# Substitutions in a minibinder against secreted frizzled-related protein 3

Target, the NTR domain of human secreted frizzled-related protein 3: CKCKPIRATQKTYFRNNYNYVIRAKVKEIKTKCHDVTAVVEVKEILKSSLVNIPRDTVNLYTSSGCLCPPLNVNEEYIIMGYEDEERSRLLLVEGSIAEKWKDRLGKKVKRWDMKLRHLGL

Starting minibinder: QSRLARKRPIYEQVLERIRELREANRGLSKKEQAAIVLKEYLYLMDKYGLDGVDDEIADAEENQ

This is the structural model for those sequences.
């Protein structure tokens, strides 16, 4: 599948206003009947959503049988995405961000989230 | 002068404009104010090529 990964920048973070932001380690990529699901171990919640995010594993659901952005098992990522509140699902779809975790990136995202909240006052 | 030195005063002018815009719209709900302010902030940041400038400022202060 083809996808256009979105880079984590302040502009994108502010524009897209993601429902959740987590630090997570990818445990497994499941493929069932053309559906792809990422199973991730949550290491940190940087922005919580209305869908409950346990400190254990959680599924990230795709929309088209294509994992975009692509993820490697056993690597840690910062993941920013949307939710399907009706089905209590976290989504990893076009427009979502997944970048390899770096401490500096995590620090920047926390600053961006604080600034977005202040601009929203 | 460095890239940051050239862009920082422009960025600070953007922040001042945002403060003025928020004040000018105090009569609106917080949600309406936020929408107006965020739209203008993103517009000005893109117009003047300022993406990442506040991260650069924060990094520079940490290296003091």
């Amino acid at each position: 599948c083809k996808c256009k990964p979105i880079r984590a920048t302040q502009k994108t973070y502010f524009r897209n206003n993601y429902n959740y932001v987590i630090r997570a380690k990818v445990k497994e990529i499941k493929t069932k009947c053309h559906d792809v699901t990422a199973v991730v171990e949550v290491k940190e919640i940087l922005k919580s959503s209305l869908v409950n995010i346990p400190r254990d594993t959680v599924n990230l659901y795709t929309s088209s049988g294509c994992l975009c952005p692509p993820l490697n098992v056993n690597e840690e990522y910062i993941i920013m995405g949307y939710e399907d509140e009706e089905r209590s699902r976290l989504l990893l779809v076009e427009g979502s961000i997944a970048e390899k975790w770096k401490d500096r990136l995590g620090k920047k995202v926390k600053r961006w989230d604080m600034k977005l909240r202040h601009l929203g006052l | 002068q460095s890239r940051l030195a050239r862009k920082r005063p422009i960025y600070e002018q953007v922040l001042e404009r945002i403060r003025e815009l928020r004040e000018a719209n105090r009569g609106l709900s917080k949600k309406e104010q936020a929408a107006i302010v965020l739209k203008e902030y993103l517009y000005l940041m893109d117009k003047y090529g300022l993406d990442g400038v506040d991260d650069e400022i924060a990094d520079a202060e940490e290296n003091q």

All structures and changes in binding described here came from computation, not experiment.

## A34G, A35Q and D54Y

Together, A34G, A35Q and D54Y were predicted to boost binding. On binder helix 3, D54 had hydrogen-bonded to target Q10 and formed a salt bridge with target K115. Y54 instead rested against target Q10, R111, W112 and K115, whose long or aromatic side chains can accommodate a ring. On helix 2, G34 only grazed target G120, where alanine had packed, and position 35 made no lasting contact. No substitution could be credited alone, and all three were carried forward.

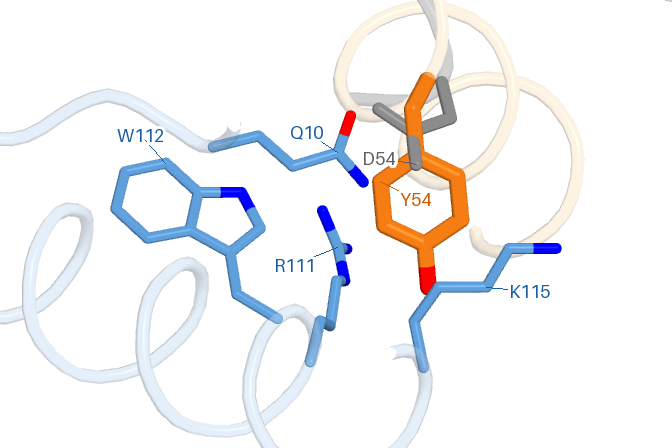
D54Y beside target Q10, R111, W112 and K115, with the old side chain gray, the new one orange and target residues blue. Only one of the repeated predictions is pictured each time, with dashes for its possible hydrogen bonds; the text goes by what most predictions agree on, which may be fewer bonds.

## L38W, Y41W and Y54Q

The L38W, Y41W and Y54Q variant scored far below the best design so far. On binder helix 2, W38 kept target F14 and reached R15 and L121 but lost L116, while W41 lost the hydrogen bond to target Q10. Binder Q54 bonded to that glutamine but gave up most of tyrosine's packing. Two tryptophans a turn apart may have been too bulky.

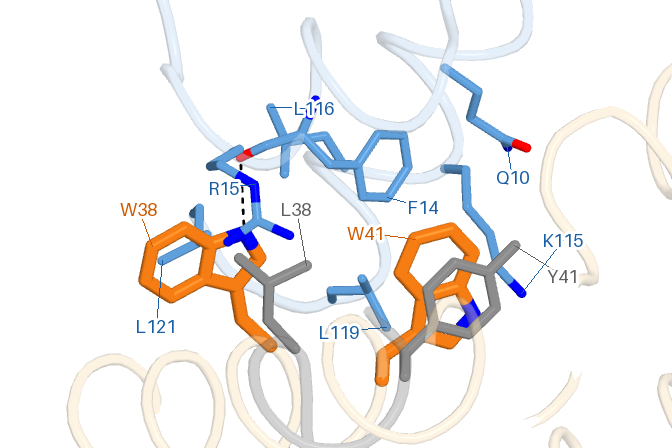
Y41W and L38W with target Q10, F14, R15, L116, L119 and L121.

## I18V, Y41A and A58Y

Combining I18V, Y41A and A58Y was predicted to be severely damaging. No reliable pose emerged, leaving the new contacts unknown. Binder Y41 had lain against target Q10, F14 and L119, so alanine plausibly left a gap, though the changes at position 18, near target L119, and position 58, against target R111, could also have contributed.

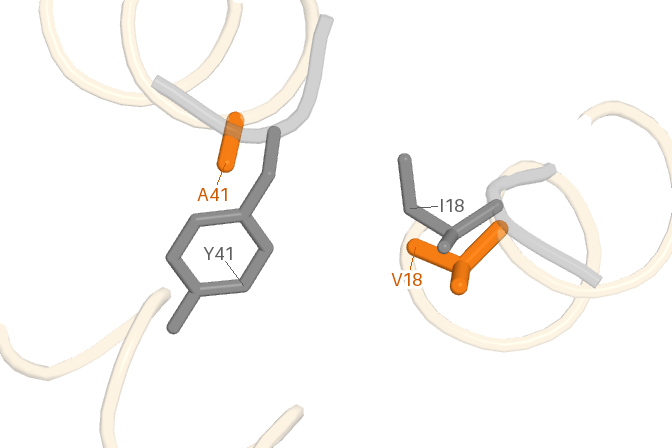
Y41A and I18V, with the old binder laid onto the new pose and no target residue near enough to draw.

## K31E, Y54P and D59E

K31E, Y54P and D59E were predicted to be tolerated, but were not kept. Binder P54 lost tyrosine's packing, E59 lacked aspartate's salt bridges to target R104 and R111, and E31 only brushed the target's C-terminal end. The binder shifted, bringing its K30 against target L119 and G120 and its M45 against target K11, which may have compensated.

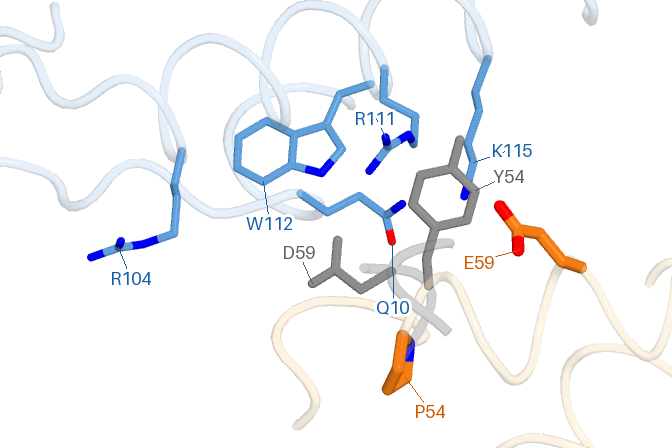
Y54P and D59E with target Q10, R104, R111, W112 and K115.

## L15M

On its own, L15M was predicted to be advantageous, and it joined the best design so far. On helix 1, leucine had skimmed target K115, and methionine lightly touched target L119 as well. Elsewhere, binder Y11 and R22 regained hydrogen bonds to target K115 and the H118 backbone, respectively, and binder V37 settled against target L119. The flexible methionine perhaps helped its neighbours fit.

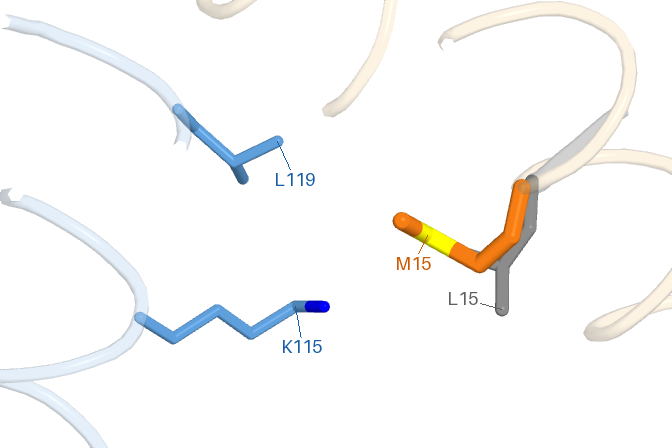
L15M near target K115 and L119.

## M15L, Y41L and Y54E

With M15L, Y41L and Y54E, the binder scored about level with the best design so far, which stayed unchanged. Helix 1 lost its hydrogen bonds to the target, and binder L41 retained only target F14. Binder E54 formed a hydrogen bond to target Q10 and a salt bridge with target K115, possibly offsetting those losses.

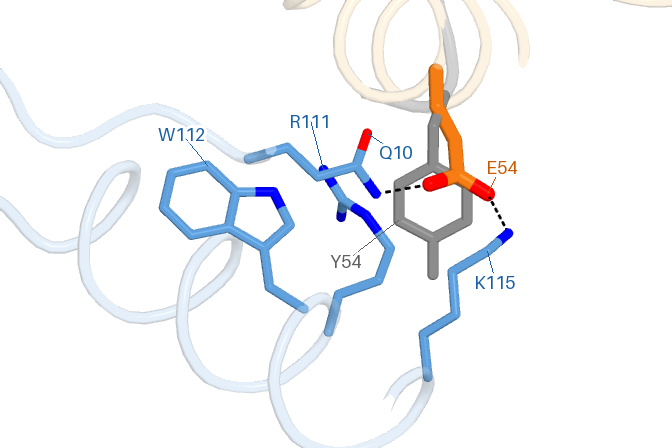
Y54E with target Q10, R111, W112 and K115.

## K39N

K39N left predicted binding essentially unchanged and was not adopted. Neither side chain at this helix 2 position engaged the target consistently, which probably explains the indifference.

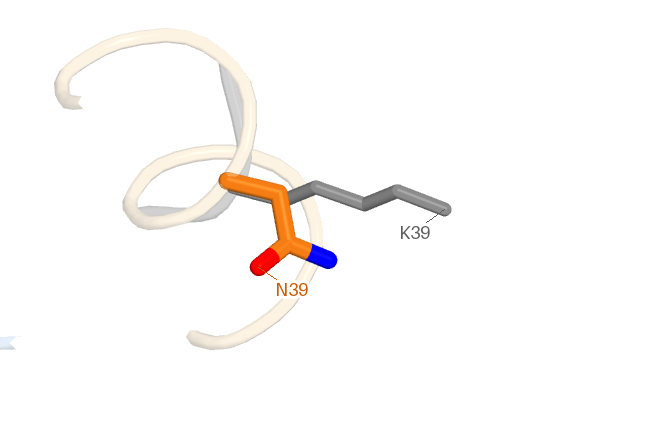
K39N, with no target residue close enough to show.

## D59E

Alone, D59E was predicted to be neutral, so the best design so far stood. Glutamate preserved the salt bridges from helix 3 to target R104 and R111, suggesting that these flexible arginines could meet an acid of either length.

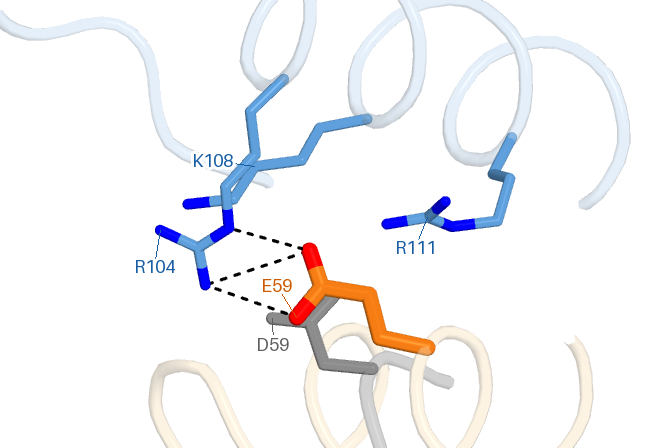
D59E beside target R104, K108 and R111.

## G34M, V37I and A58W

G34M, V37I and A58W were predicted to diminish binding. Binder M34 packed against target L119, which glycine had only grazed, while I37 and W58 kept their predecessors' partners, target L119 and R111. Binder Y54 lost target Q10, and binder D55 no longer packed against target W112. The added bulk may have disturbed the fit.

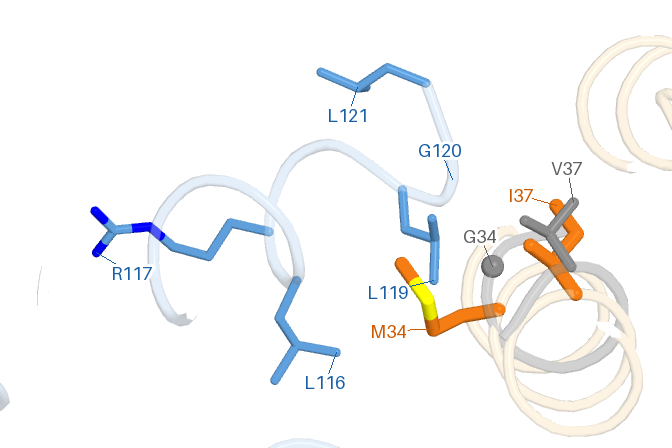
G34M and V37I with target L116, L119, G120 and L121.

## L38E, Y41L and Y54E

The combination of L38E, Y41L and Y54E scored far below the best design so far. Binder E38 abandoned target F14 and L116 for L121, while binder L41 held only target F14 and binder E54 paired with target K115. Because Y41L and Y54E had been tolerated alongside M15L, the likeliest cause was the charge placed at position 38, facing a hydrophobic patch.

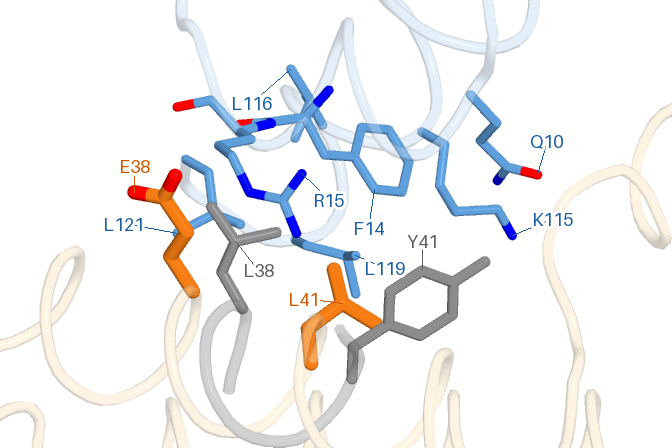
Y41L and L38E with target Q10, F14, K115, L116, L119 and L121.

## R22S, G34Q and Y54L

R22S, G34Q and Y54L were predicted to be damaging as a set. Binder R22 had bonded to the backbone of target H118 and L119, whereas the shorter serine bonded to that of G120. Binder Q34 scarcely reached target L116. Binder L54 lay against target Q10, F14 and K115, while binder Y41 lost its hold on target Q10 and K115. That rearrangement may have been costly, but no single cause was isolated.

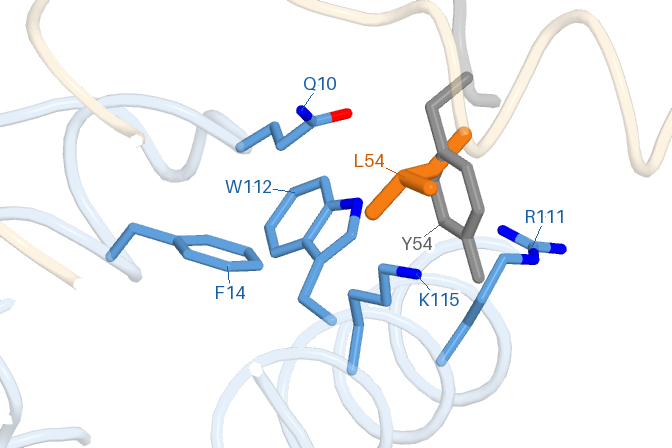
Y54L with target Q10, F14, R111, W112 and K115.

## E16A, Y54P and D59E

The E16A, Y54P and D59E variant scored about the same as the best design so far and was set aside. Binder position 16 stayed clear of the interface, while P54 and E59 again disengaged as the pose moved. New contacts, including binder L38 with target L121 and binder L42 with target R15, may have balanced the losses.

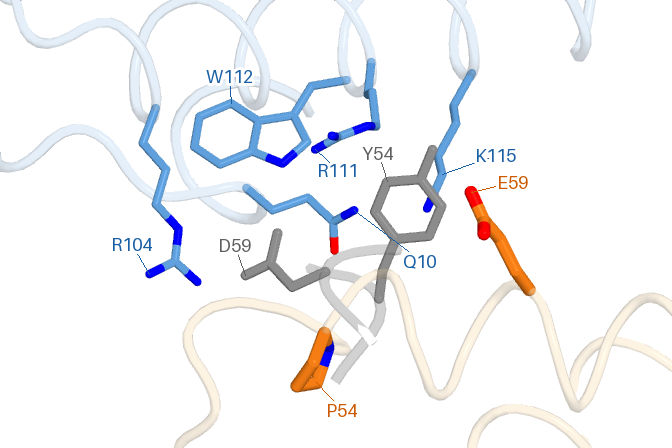
Y54P and D59E shown with target Q10, R104, R111, W112 and K115.

## V37F, A58Q and E62W

Introducing V37F, A58Q and E62W was predicted to diminish binding sharply. On helix 3, W62 forfeited glutamate's salt bridges to target K107 and R111, while Q58 stayed against target R111. Despite its size, binder F37 made less contact with target L119 than valine had. Lost charge pairing and a poorly fitting ring were both plausible causes.

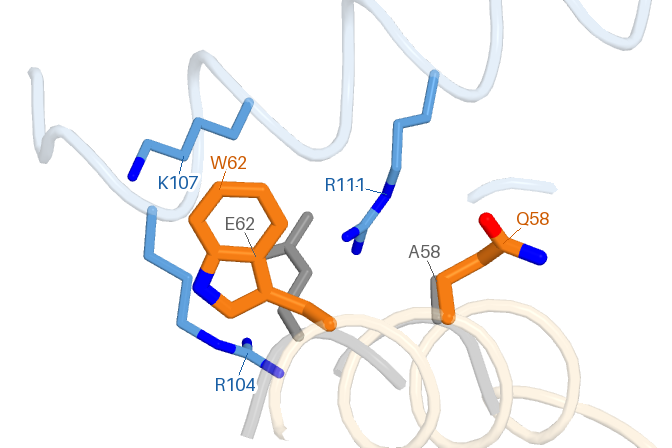
E62W and A58Q with target R104, K107 and R111.

## G34K, L38D and Y41L

G34K, L38D and Y41L were predicted to be highly damaging. The binder could not be placed with confidence, so only the old contacts offered clues. Its L38 had covered target F14 and L116, a nonpolar surface probably ill suited to aspartate, and lysine at position 34 may have crowded the target's C-terminal end.

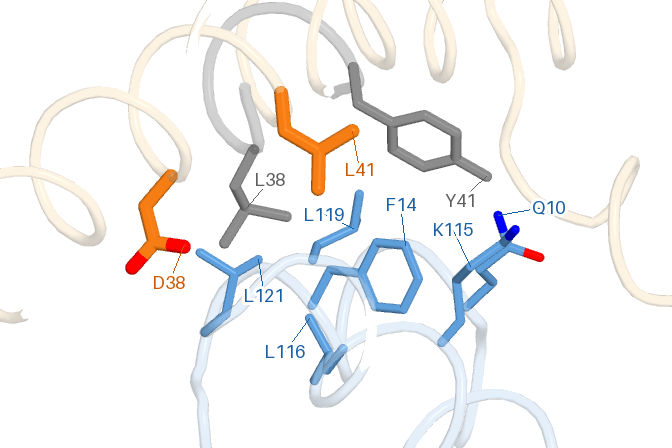
Y41L and L38D with target Q10, F14, K115, L116, L119 and L121.

## L38V, D59E and N63A

With L38V, D59E and N63A, the binder scored slightly above the best design so far, and all three were carried forward. Binder V38 kept target F14 and L116 and added L119 and L121, while binder L42 gained target R15. Binder E59 maintained the existing salt bridges, and position 63 remained outside the interface. Since D59E alone had been neutral, a snugger fit of the compact valine was a likely, though unproven, explanation.

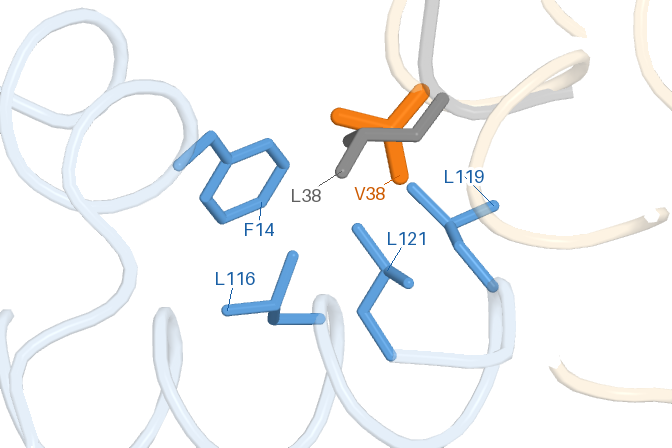
L38V among target F14, L116, L119 and L121.

## Y54Q

The single substitution Y54Q was predicted to be tolerated, though it was not retained. Glutamine lost target W112 but hydrogen-bonded to target Q10 and still lay along target R111 and K115. The ring thus appeared dispensable, which pointed to the tryptophans as the trouble in the earlier variant containing Y54Q.

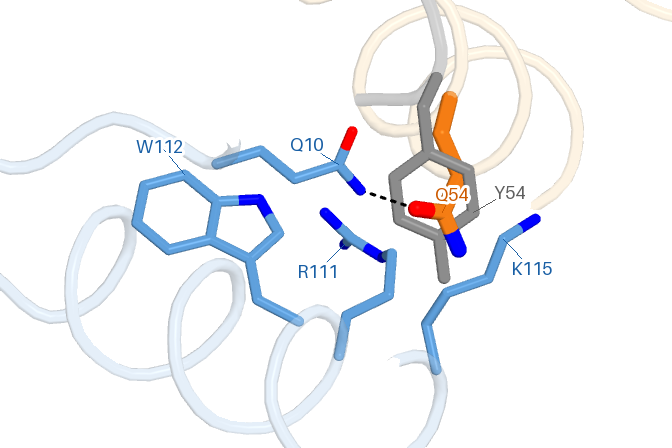
Y54Q with target Q10, R111, W112 and K115.

## V37N, Y48L and E61D

V37N, Y48L and E61D made little difference to predicted binding and were not kept. Binder N37 exchanged packing against target L119 for a hydrogen bond to its backbone, perhaps an even trade. Binder positions 48 and 61 had no persistent target partner before or after.

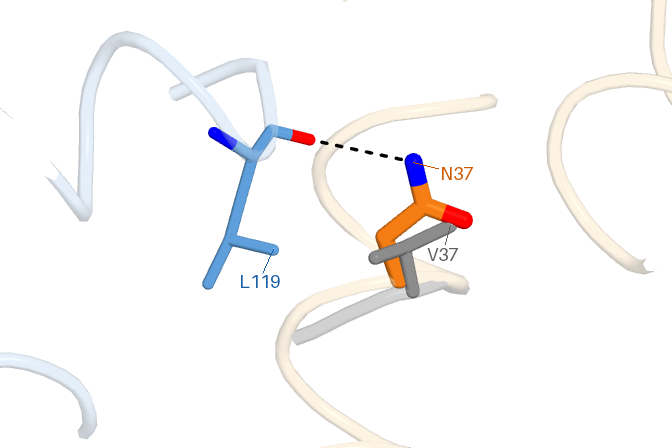
V37N beside target L119.

## The best design and what the target wants

The best design overall carried L15M, A34G, A35Q, L38V, D54Y, D59E and N63A. It scored far above the starting design, and its interface was predicted with confidence.

Its sequence: QSRLARKRPIYEQVMERIRELREANRGLSKKEQGQIVVKEYLYLMDKYGLDGVYDEIAEAEEAQ

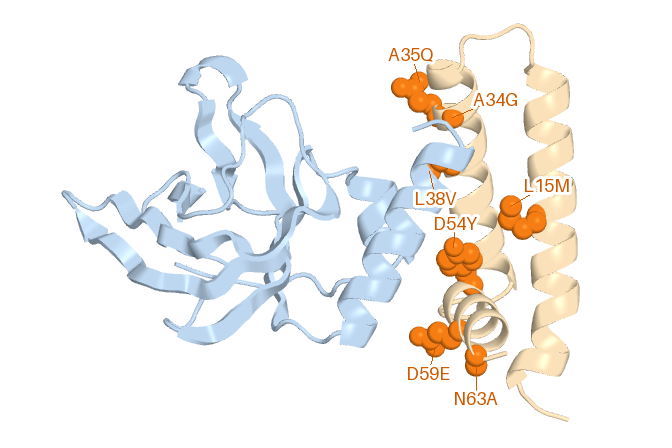
The whole final complex, with the target pale blue, the binder pale orange and side chains that differ from the start as orange spheres.

On helix 2, the predictions favored modest hydrophobic side chains against target F14, L116, L119 and L121: valine or leucine at binder position 38, flanked by V37 and L42. Binder Y41 added packing and a hydrogen bond to target Q10, although leucine there and asparagine at 37 were each tolerated in one combination. Position 34 appeared best kept small.

On helix 3, they favored acids at binder positions 59 and 62, facing target R104, K107 and R111. Position 54 was permissive, with tyrosine and glutamine doing about equally well. On helix 1, they preferred methionine to leucine at 15, with binder Y11 and R22 bonding to target K115 and the H118 backbone.

The predictions argued against acids at binder position 38, tryptophans at 38 and 41, alanine at 41, larger residues at 34, 37 and 58, and replacing R22 or E62. Each of these came only alongside other substitutions, so the individual warnings remain inferences.